A site built from exposed β-strands poses a mixed chemical problem. Its backbone groups offer hydrogen bonds in a fixed geometry, while its side chains place nonpolar surface beside charges that are costly to strip of water. The target here, a metal-binding protein or possibly one domain of it, presents such a site to an 87-residue minibinder.

Target sequence: MARLKYVRHGIKREHRIIEGILPLLERISDMEGVAKVIPAMISHSQVRGTGHPELRFQRETPSGFKLLAHSKRSIQEIFVVVEQSKKEEVKDKLL

Starting binder sequence: MTIIDIIMNYLKKQNLDYDVEIHEYKDLKGERIAQLRFTKKLKNGEGEHPKSTYKSLKLKNRTEEEVINFLKEMIKLADEYFEFVSQ

A model of the two together, with the target as the first chain:
């Protein structure tokens, strides 16, 4: 069985989406042919970004695409699941 | 039995092949939150790297049924997530 752990903290602000990225993800989620937009957990980047939220195409996957969101020292993988028949149309819009 | 006990007991019985961390905290409004963080070590073309996803539950006034339904949904989302990120 895999590890199961419980941790208690004090007061905390939780960010599910890198600040400023949510409107971009909502736009992608509204595209015809996009079934889901799945943000991964935010992680730390050793490379400091420009301070402006950026979302860039990273690679194609069998189910759709992988994008990378970056702002300051935060990065977040974004997985876009698409209808197969619309995959190329969605790709053109993401590029 | 606390809501955390319910969560821990349910997850132990599932024999998941990924790690689960339960992070309890208070948000800025003072609400007690349980963040369930699921982590799996995956191999892909970019090397070996742990992948994590999470979902949070407000703990106030939850029934056991609501907690179990949340856990089922979270496991489904985690399984789906790990499938996509392994591609």
């Amino acid at each position: 069985m895999a590890r199961l752990k419980y941790v208690r903290h004090g007061i905390k602000r939780e960010h599910r989406i890198i600040e400023g990225i949510l409107p971009l993800l909502e736009r992608i989620s509204d595209m015809e042919g996009v079934a889901k937009v799945i943000p991964a957990m935010i992680s730390h980047s050793q490379v400091r970004g420009t301070g402006h939220p950026e979302l860039r195409f990273q690679r194609e996957t069998p189910s759709g695409f992988k994008l990378l969101a970056h702002s300051k020292r935060s990065i977040q993988e974004i997985f876009v699941v698409v209808e197969q028949s619309k995959k190329e149309e969605v790709k053109d819009k993401l590029l | 039995m606390t809501i955390i006990d319910i969560i821990m007991n349910y997850l132990k019985k599932q024999n998941l092949d990924y790690d689960v961390e339960i992070h309890e905290y208070k948000d800025l409004k003072g609400e007690r939150i349980a963040q369930l963080r699921f982590t799996k070590k995956l191999k892909n073309g970019e090397g070996e790297h742990p992948k994590s996803t999470y979902k949070s539950l407000k703990l106030k006034n939850r029934t056991e049924e609501e907690v179990i339904n949340f856990l089922k949904e979270m496991i489904k989302l985690a399984d789906e997530y790990f499938e996509f990120v392994s591609q």

At the outset, the binder's first strand pairs with the target backbone between R3 and K12. Its third strand meets target M41, and its second helix lies over target I38, A40, F79 and V81. All structures and outcomes here come from computational prediction, and none has been measured. Each step alters the best design so far, called the parent, and its substitutions are retained only if the variant improves on it.

## Step 1: D27→T

Binder D27, in the first strand, only grazes target I11 and K12. With threonine in its place, predicted affinity is lower. The variant cannot be placed reliably on the target, and the marginal contacts of the aspartate do not explain why.

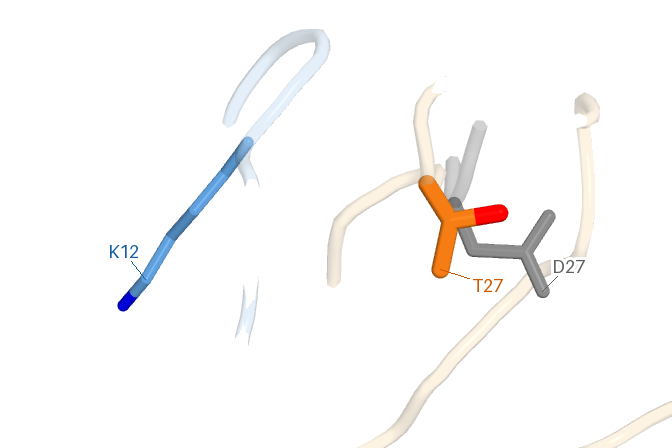
D27→T near target K12, with the old side chain in gray, the new one in orange and the target's residues in blue. Each close-up shows one of several predicted models, with close polar atoms joined by dashes; a bond that most other predictions lack is treated as absent in the text.

## Step 2: H23→Y + R37→E + S52→T

Binder H23 rests against target V7 and hydrogen-bonds to H9. Binder R37 lies near target K12 and touches M41, whose backbone pairs with binder S52. The triple variant comes out behind in the prediction. Its binding geometry is uncertain, and the loss cannot be assigned to any one substitution.

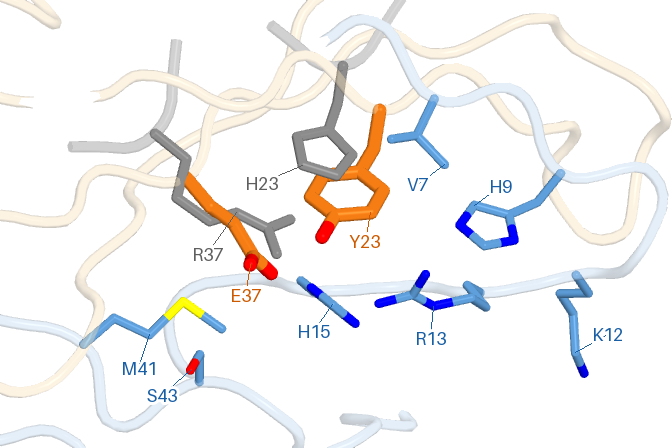
H23→Y and R37→E among target residues including V7, H9, K12 and M41.

## Step 3: V85→I

In the second helix, binder V85 sits against target F79. Isoleucine adds a single carbon, and predicted affinity is lower. No dependable complex emerges, so it is only an inference that the helix has little spare room here.

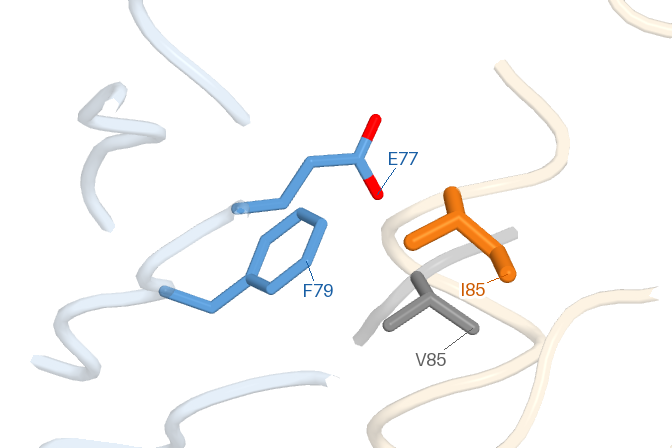
V85→I beside target E77 and F79.

## Step 4: F84→V

The neighbouring binder residue, F84, contacts target I38, S63 and V81. Replacing it with valine gives much higher predicted affinity, and this variant becomes the parent. Valine still touches target I38 and V81 and now reaches F79, which binder Y81 relinquishes, while binder Q87 gains target T61. The smaller side chain probably lets the helix settle more comfortably while keeping the patch covered with hydrocarbon.

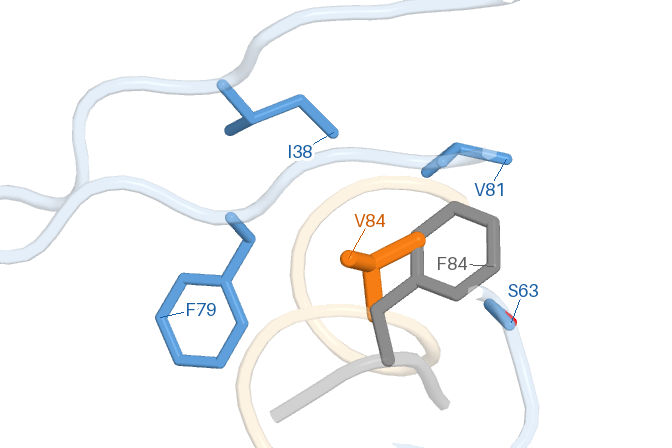
F84→V with target I38, S63, F79 and V81.

## Step 5: H23→P + P50→E + K51→F

Binder H23 contacts target V7 and H9, binder P50 pairs with the backbone of target S43, and binder K51 forms a salt bridge with target E77. Together the substitutions come out far behind in the prediction, leaving no reliable arrangement to inspect. Proline lacks an amide hydrogen and may distort the first strand, although the lost salt bridge could matter as much.

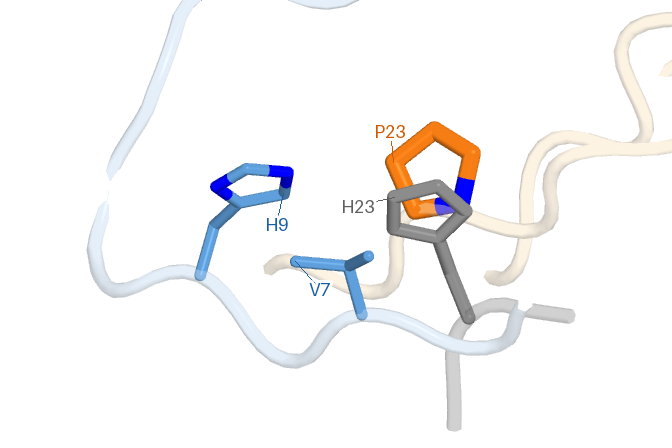
H23→P next to target V7 and H9.

## Step 6: K51→Y

Here binder K51, the partner of target E77, is replaced alone. Predicted affinity is lower than the parent's. The tyrosine leans on target A40 and some packing appears elsewhere, but the salt bridge is gone and binder V84 loses target V81. The new contacts apparently do not repay these losses.

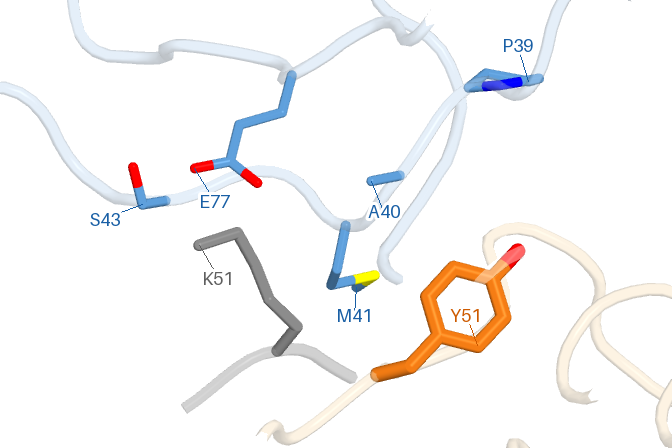
K51→Y with target P39, A40, M41, S43 and E77.

## Step 7: P50→E + V84→E + V85→I

Binder P50 has its backbone bond to target S43, while the binder's two valines cover target I38, F79 and V81 between them. The prediction puts this variant far behind, without a trustworthy binding mode. Burying a carboxylate at position 84 is a plausible cause, but V85→I was unfavorable in the starting design and may contribute.

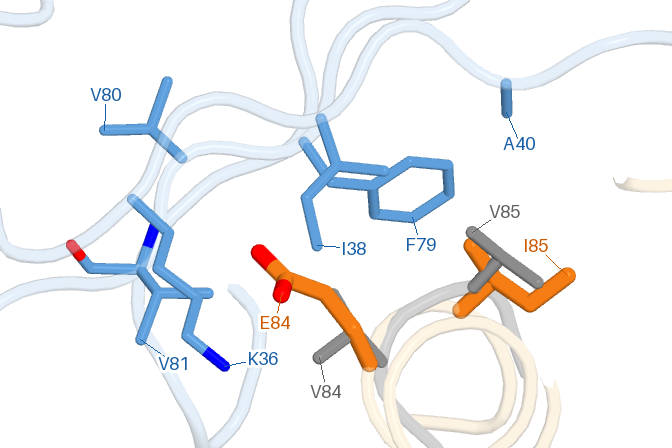
V84→E and V85→I laid onto the parent's pose, near target I38, A40, F79 and V81.

## Step 8: K51→F

Phenylalanine now replaces the binder lysine that pairs with target E77. Predicted affinity is much lower, and the new contacts cannot be established. Taken with the tyrosine result, this suggests that the charged surroundings of position 51 suit an aromatic ring poorly, particularly one with no polar group.

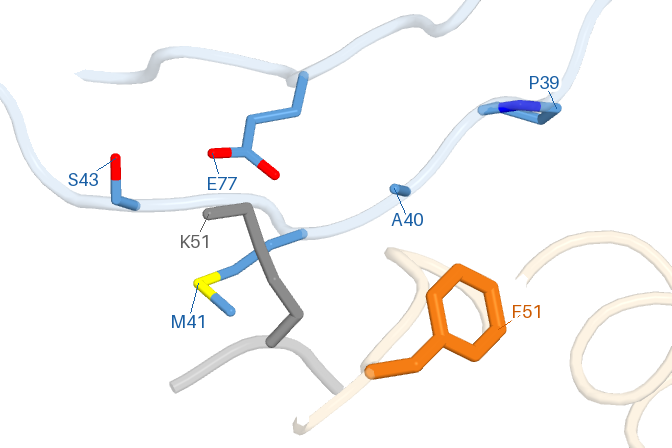
K51→F in the vicinity of target A40, M41 and E77.

## Step 9: I22→S + D27→E + Q87→D

Binder I22 pairs with the backbone of target K5 and V7 and lies against Y6. Binder D27 skims target I11 and K12, and the binder's terminal Q87 hydrogen-bonds to target R59 and S63. This combination comes out far behind in the prediction and yields no well-defined complex. Serine may leave target Y6 less covered, and aspartate may be too short to reach S63, but these effects are not separated.

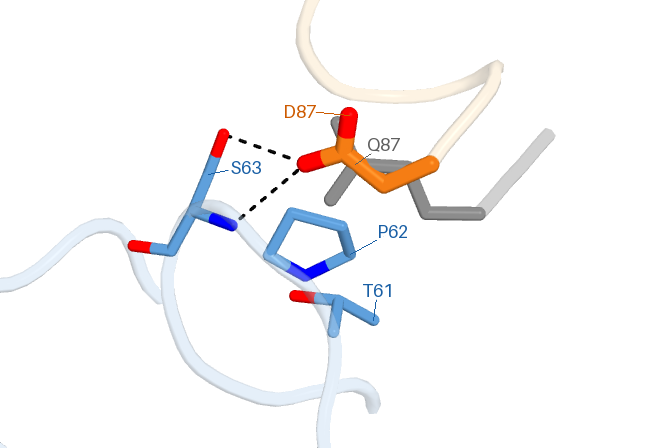
Q87→D alongside target T61, P62 and S63.

## Step 10: R37→L

Binder R37, in the second strand, sits close to the like charge of target K12. With leucine there, predicted affinity is much lower. The variant has no reliable placement, and the parent's contacts do not explain the loss, since removing a repulsion would ordinarily help. Arginine may have a role in the binder's own fold.

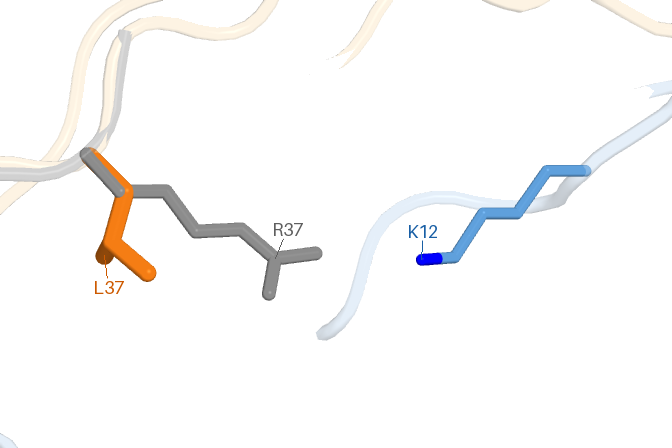
R37→L laid onto the parent's pose, near target K12.

## Step 11: D27→T

Threonine again replaces binder D27 at the fringe of target I11 and K12, now in a parent carrying V84. This time the variant comes out ahead in the prediction, and T27 is retained. It brushes the same residues and also target E14, so removing a negative charge may ease a repulsion. That alone cannot account for the opposite result in step 1, and the effect evidently depends on the rest of the design.

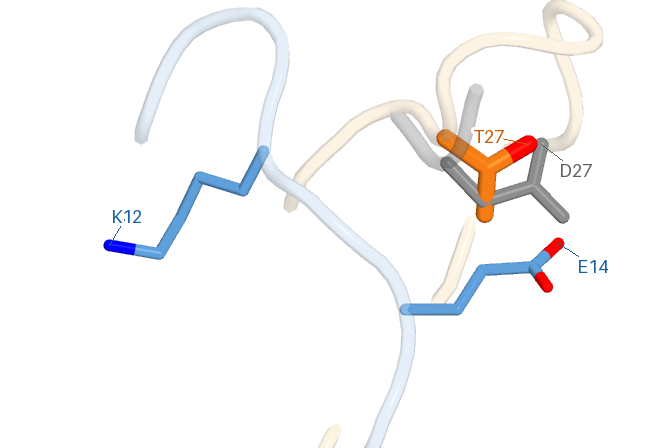
D27→T with target K12 and E14.

## Step 12: V20→W + K51→E + T53→I

Binder V20 pairs with the backbone of target R3 and K5 and touches L4. Binder K51 contacts target A40 and E77, whereas binder T53 has no persistent partner. Predicted affinity is higher, and all three substitutions pass into the parent.

The binder shifts on the target, with W20 preserving the valine's contacts. Binder E51 forms salt bridges with target R59 and K66, despite remaining near E77, and binder I53 rests on target A40. Binder Y54 gains backbone pairing with target A40, while the first helix loses some packing. Position 51 thus seems able to carry either charge if a partner is within reach, although no single substitution can be credited with the gain.

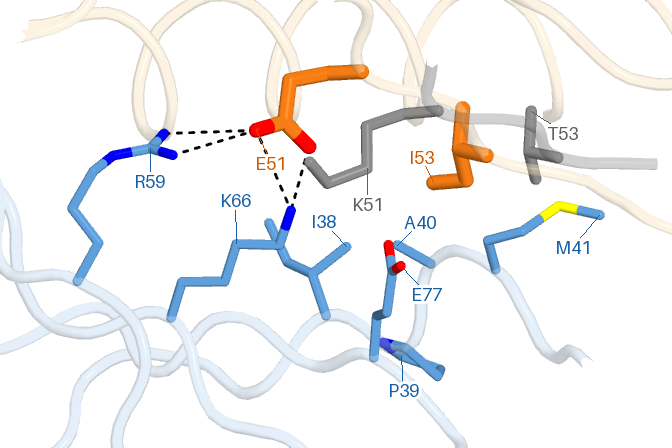
K51→E and T53→I among target residues including A40, R59, K66 and E77.

## Step 13: D19→W + V84→Q + V85→W

Binder D19 forms a salt bridge with target R3. Binder V84 and V85 both touch target F79, and their backbones hydrogen-bond to target T61 and R59, respectively. The variant falls far behind in the prediction, and its position on the target is unresolved. A lost ion pair, a polar amide on the nonpolar patch and crowding at position 85 are all possible causes.

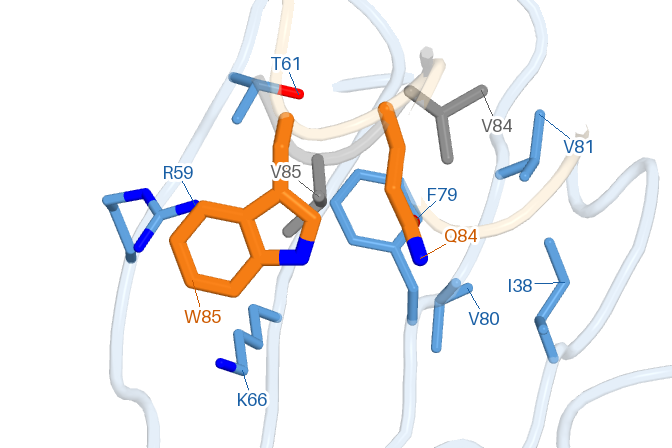
V84→Q and V85→W laid onto the parent's pose, near target R59, T61, F79 and V81.

## Step 14: V84→E

Binder V84, which lies against target S63, F79 and V81, is now the only residue changed. Glutamate makes predicted affinity much lower. Although no dependable structure results, the likely penalty is that of desolvating a charge against a largely nonpolar surface. This substitution may therefore have been enough to cause the loss in step 7.

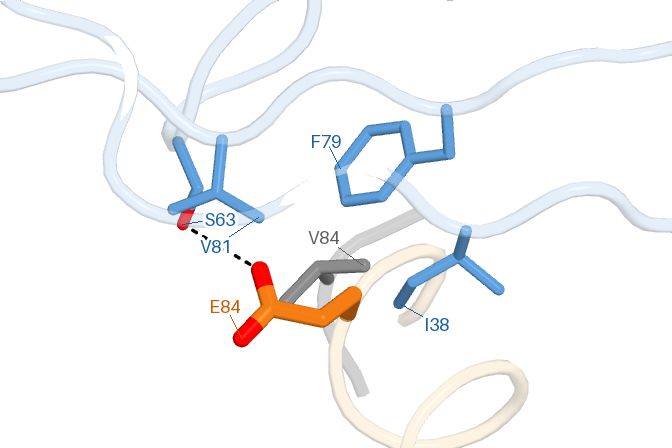
V84→E with target I38, S63, F79 and V81.

## Step 15: L28→P

Binder L28 occupies a loop in glancing contact with target I11, K12 and R13. Predicted affinity is essentially unchanged by proline, so the parent keeps leucine. The proline ring settles against target I11 and R13, and the loop presumably accommodates its restricted backbone without net benefit.

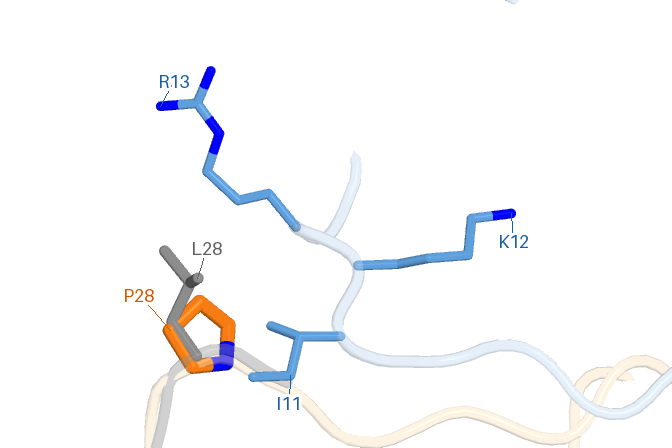
L28→P beside target I11, K12 and R13.

## Step 16: E24→L

Binder E24 hydrogen-bonds to target Y6, and its backbone pairs with target V7 and H9. The leucine variant comes out far behind in the prediction, with no credible docking geometry. Leucine could in principle maintain the backbone pairing, which points to the carboxylate, bonded to target Y6 and near R8, as the feature that matters.

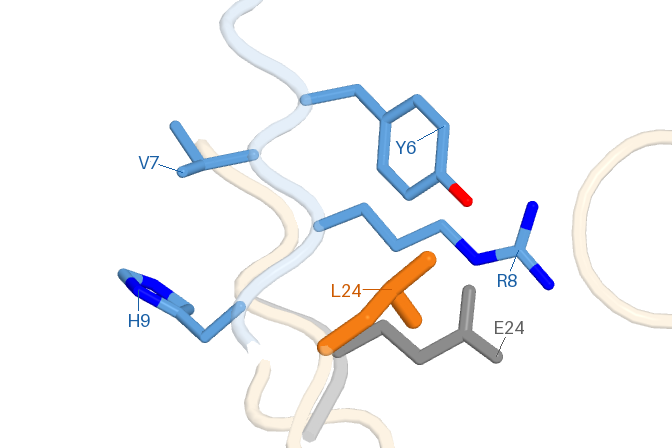
E24→L laid onto the parent's pose, with target Y6, V7, R8 and H9.

## Step 17: K12→E + Y54→H + E83→K

The binder's own K12 scarcely reaches target L4, and binder E83 has no lasting contact with the target. Binder Y54 pairs with the backbone of target A40 and lies against M41 and I42. Predicted affinity is higher with the three substitutions, and they are kept.

Histidine preserves the tyrosine's contacts and adds a hydrogen bond to the backbone of target I42, while binder W20 loses its backbone pairing with target R3 and K5. Neither E12 nor K83 of the binder engages the target steadily. The new hydrogen bond is the most visible explanation, but the two charge reversals could act indirectly.

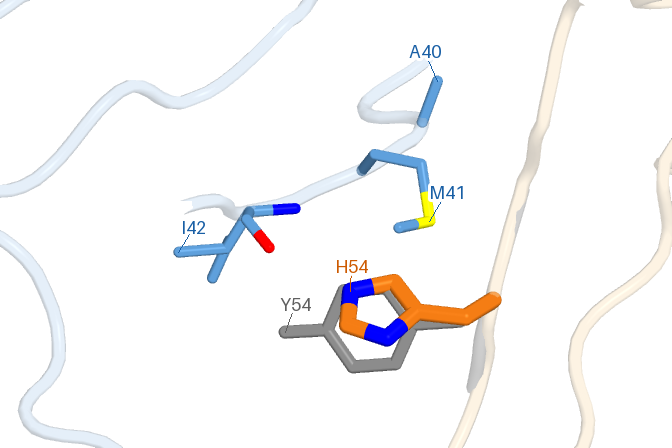
Y54→H with target A40, M41 and I42.

## The resulting design and the site's preferences

The best design carries K12→E + V20→W + D27→T + K51→E + T53→I + Y54→H + E83→K + F84→V. Its predicted affinity is much higher than that of the starting binder, and its interface is modelled with confidence.

Final binder sequence: MTIIDIIMNYLEKQNLDYDWEIHEYKTLKGERIAQLRFTKKLKNGEGEHPESIHKSLKLKNRTEEEVINFLKEMIKLADEYFKVVSQ

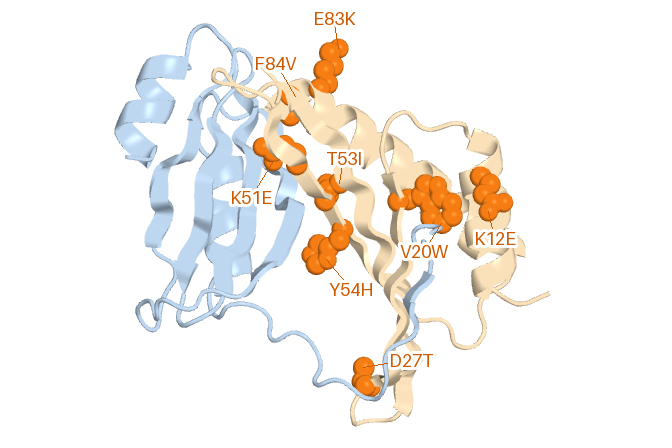
The final complex, with the target in pale blue, the binder in pale orange and the side chains that differ from the start as orange spheres.

The predictions favor a binder that engages three regions. The first strand pairs with the target backbone from K5 to K12 through binder I22, E24 and K26, offering target Y6 both a nonpolar neighbour at position 22 and a hydrogen-bond acceptor at 24. The third strand meets target A40 to I42 with a nonpolar I53 and a hydrogen-bonding H54, while binder E51 pairs with target R59 and K66. These three residues are supported only as parts of combined substitutions. The second helix covers target I38, F79 and V81 with binder Y81 and compact hydrophobic residues at 84 and 85, the valine at 84 giving the largest isolated gain.

On the binder, the predictions disfavor a carboxylate or a bulky ring at 84, added bulk at 85, an aromatic residue in place of the charge at 51, and leucine in place of E24 or R37. They favor small nonpolar side chains where the helix presses on the hydrophobic patch, with polar and charged groups kept where the target supplies a partner.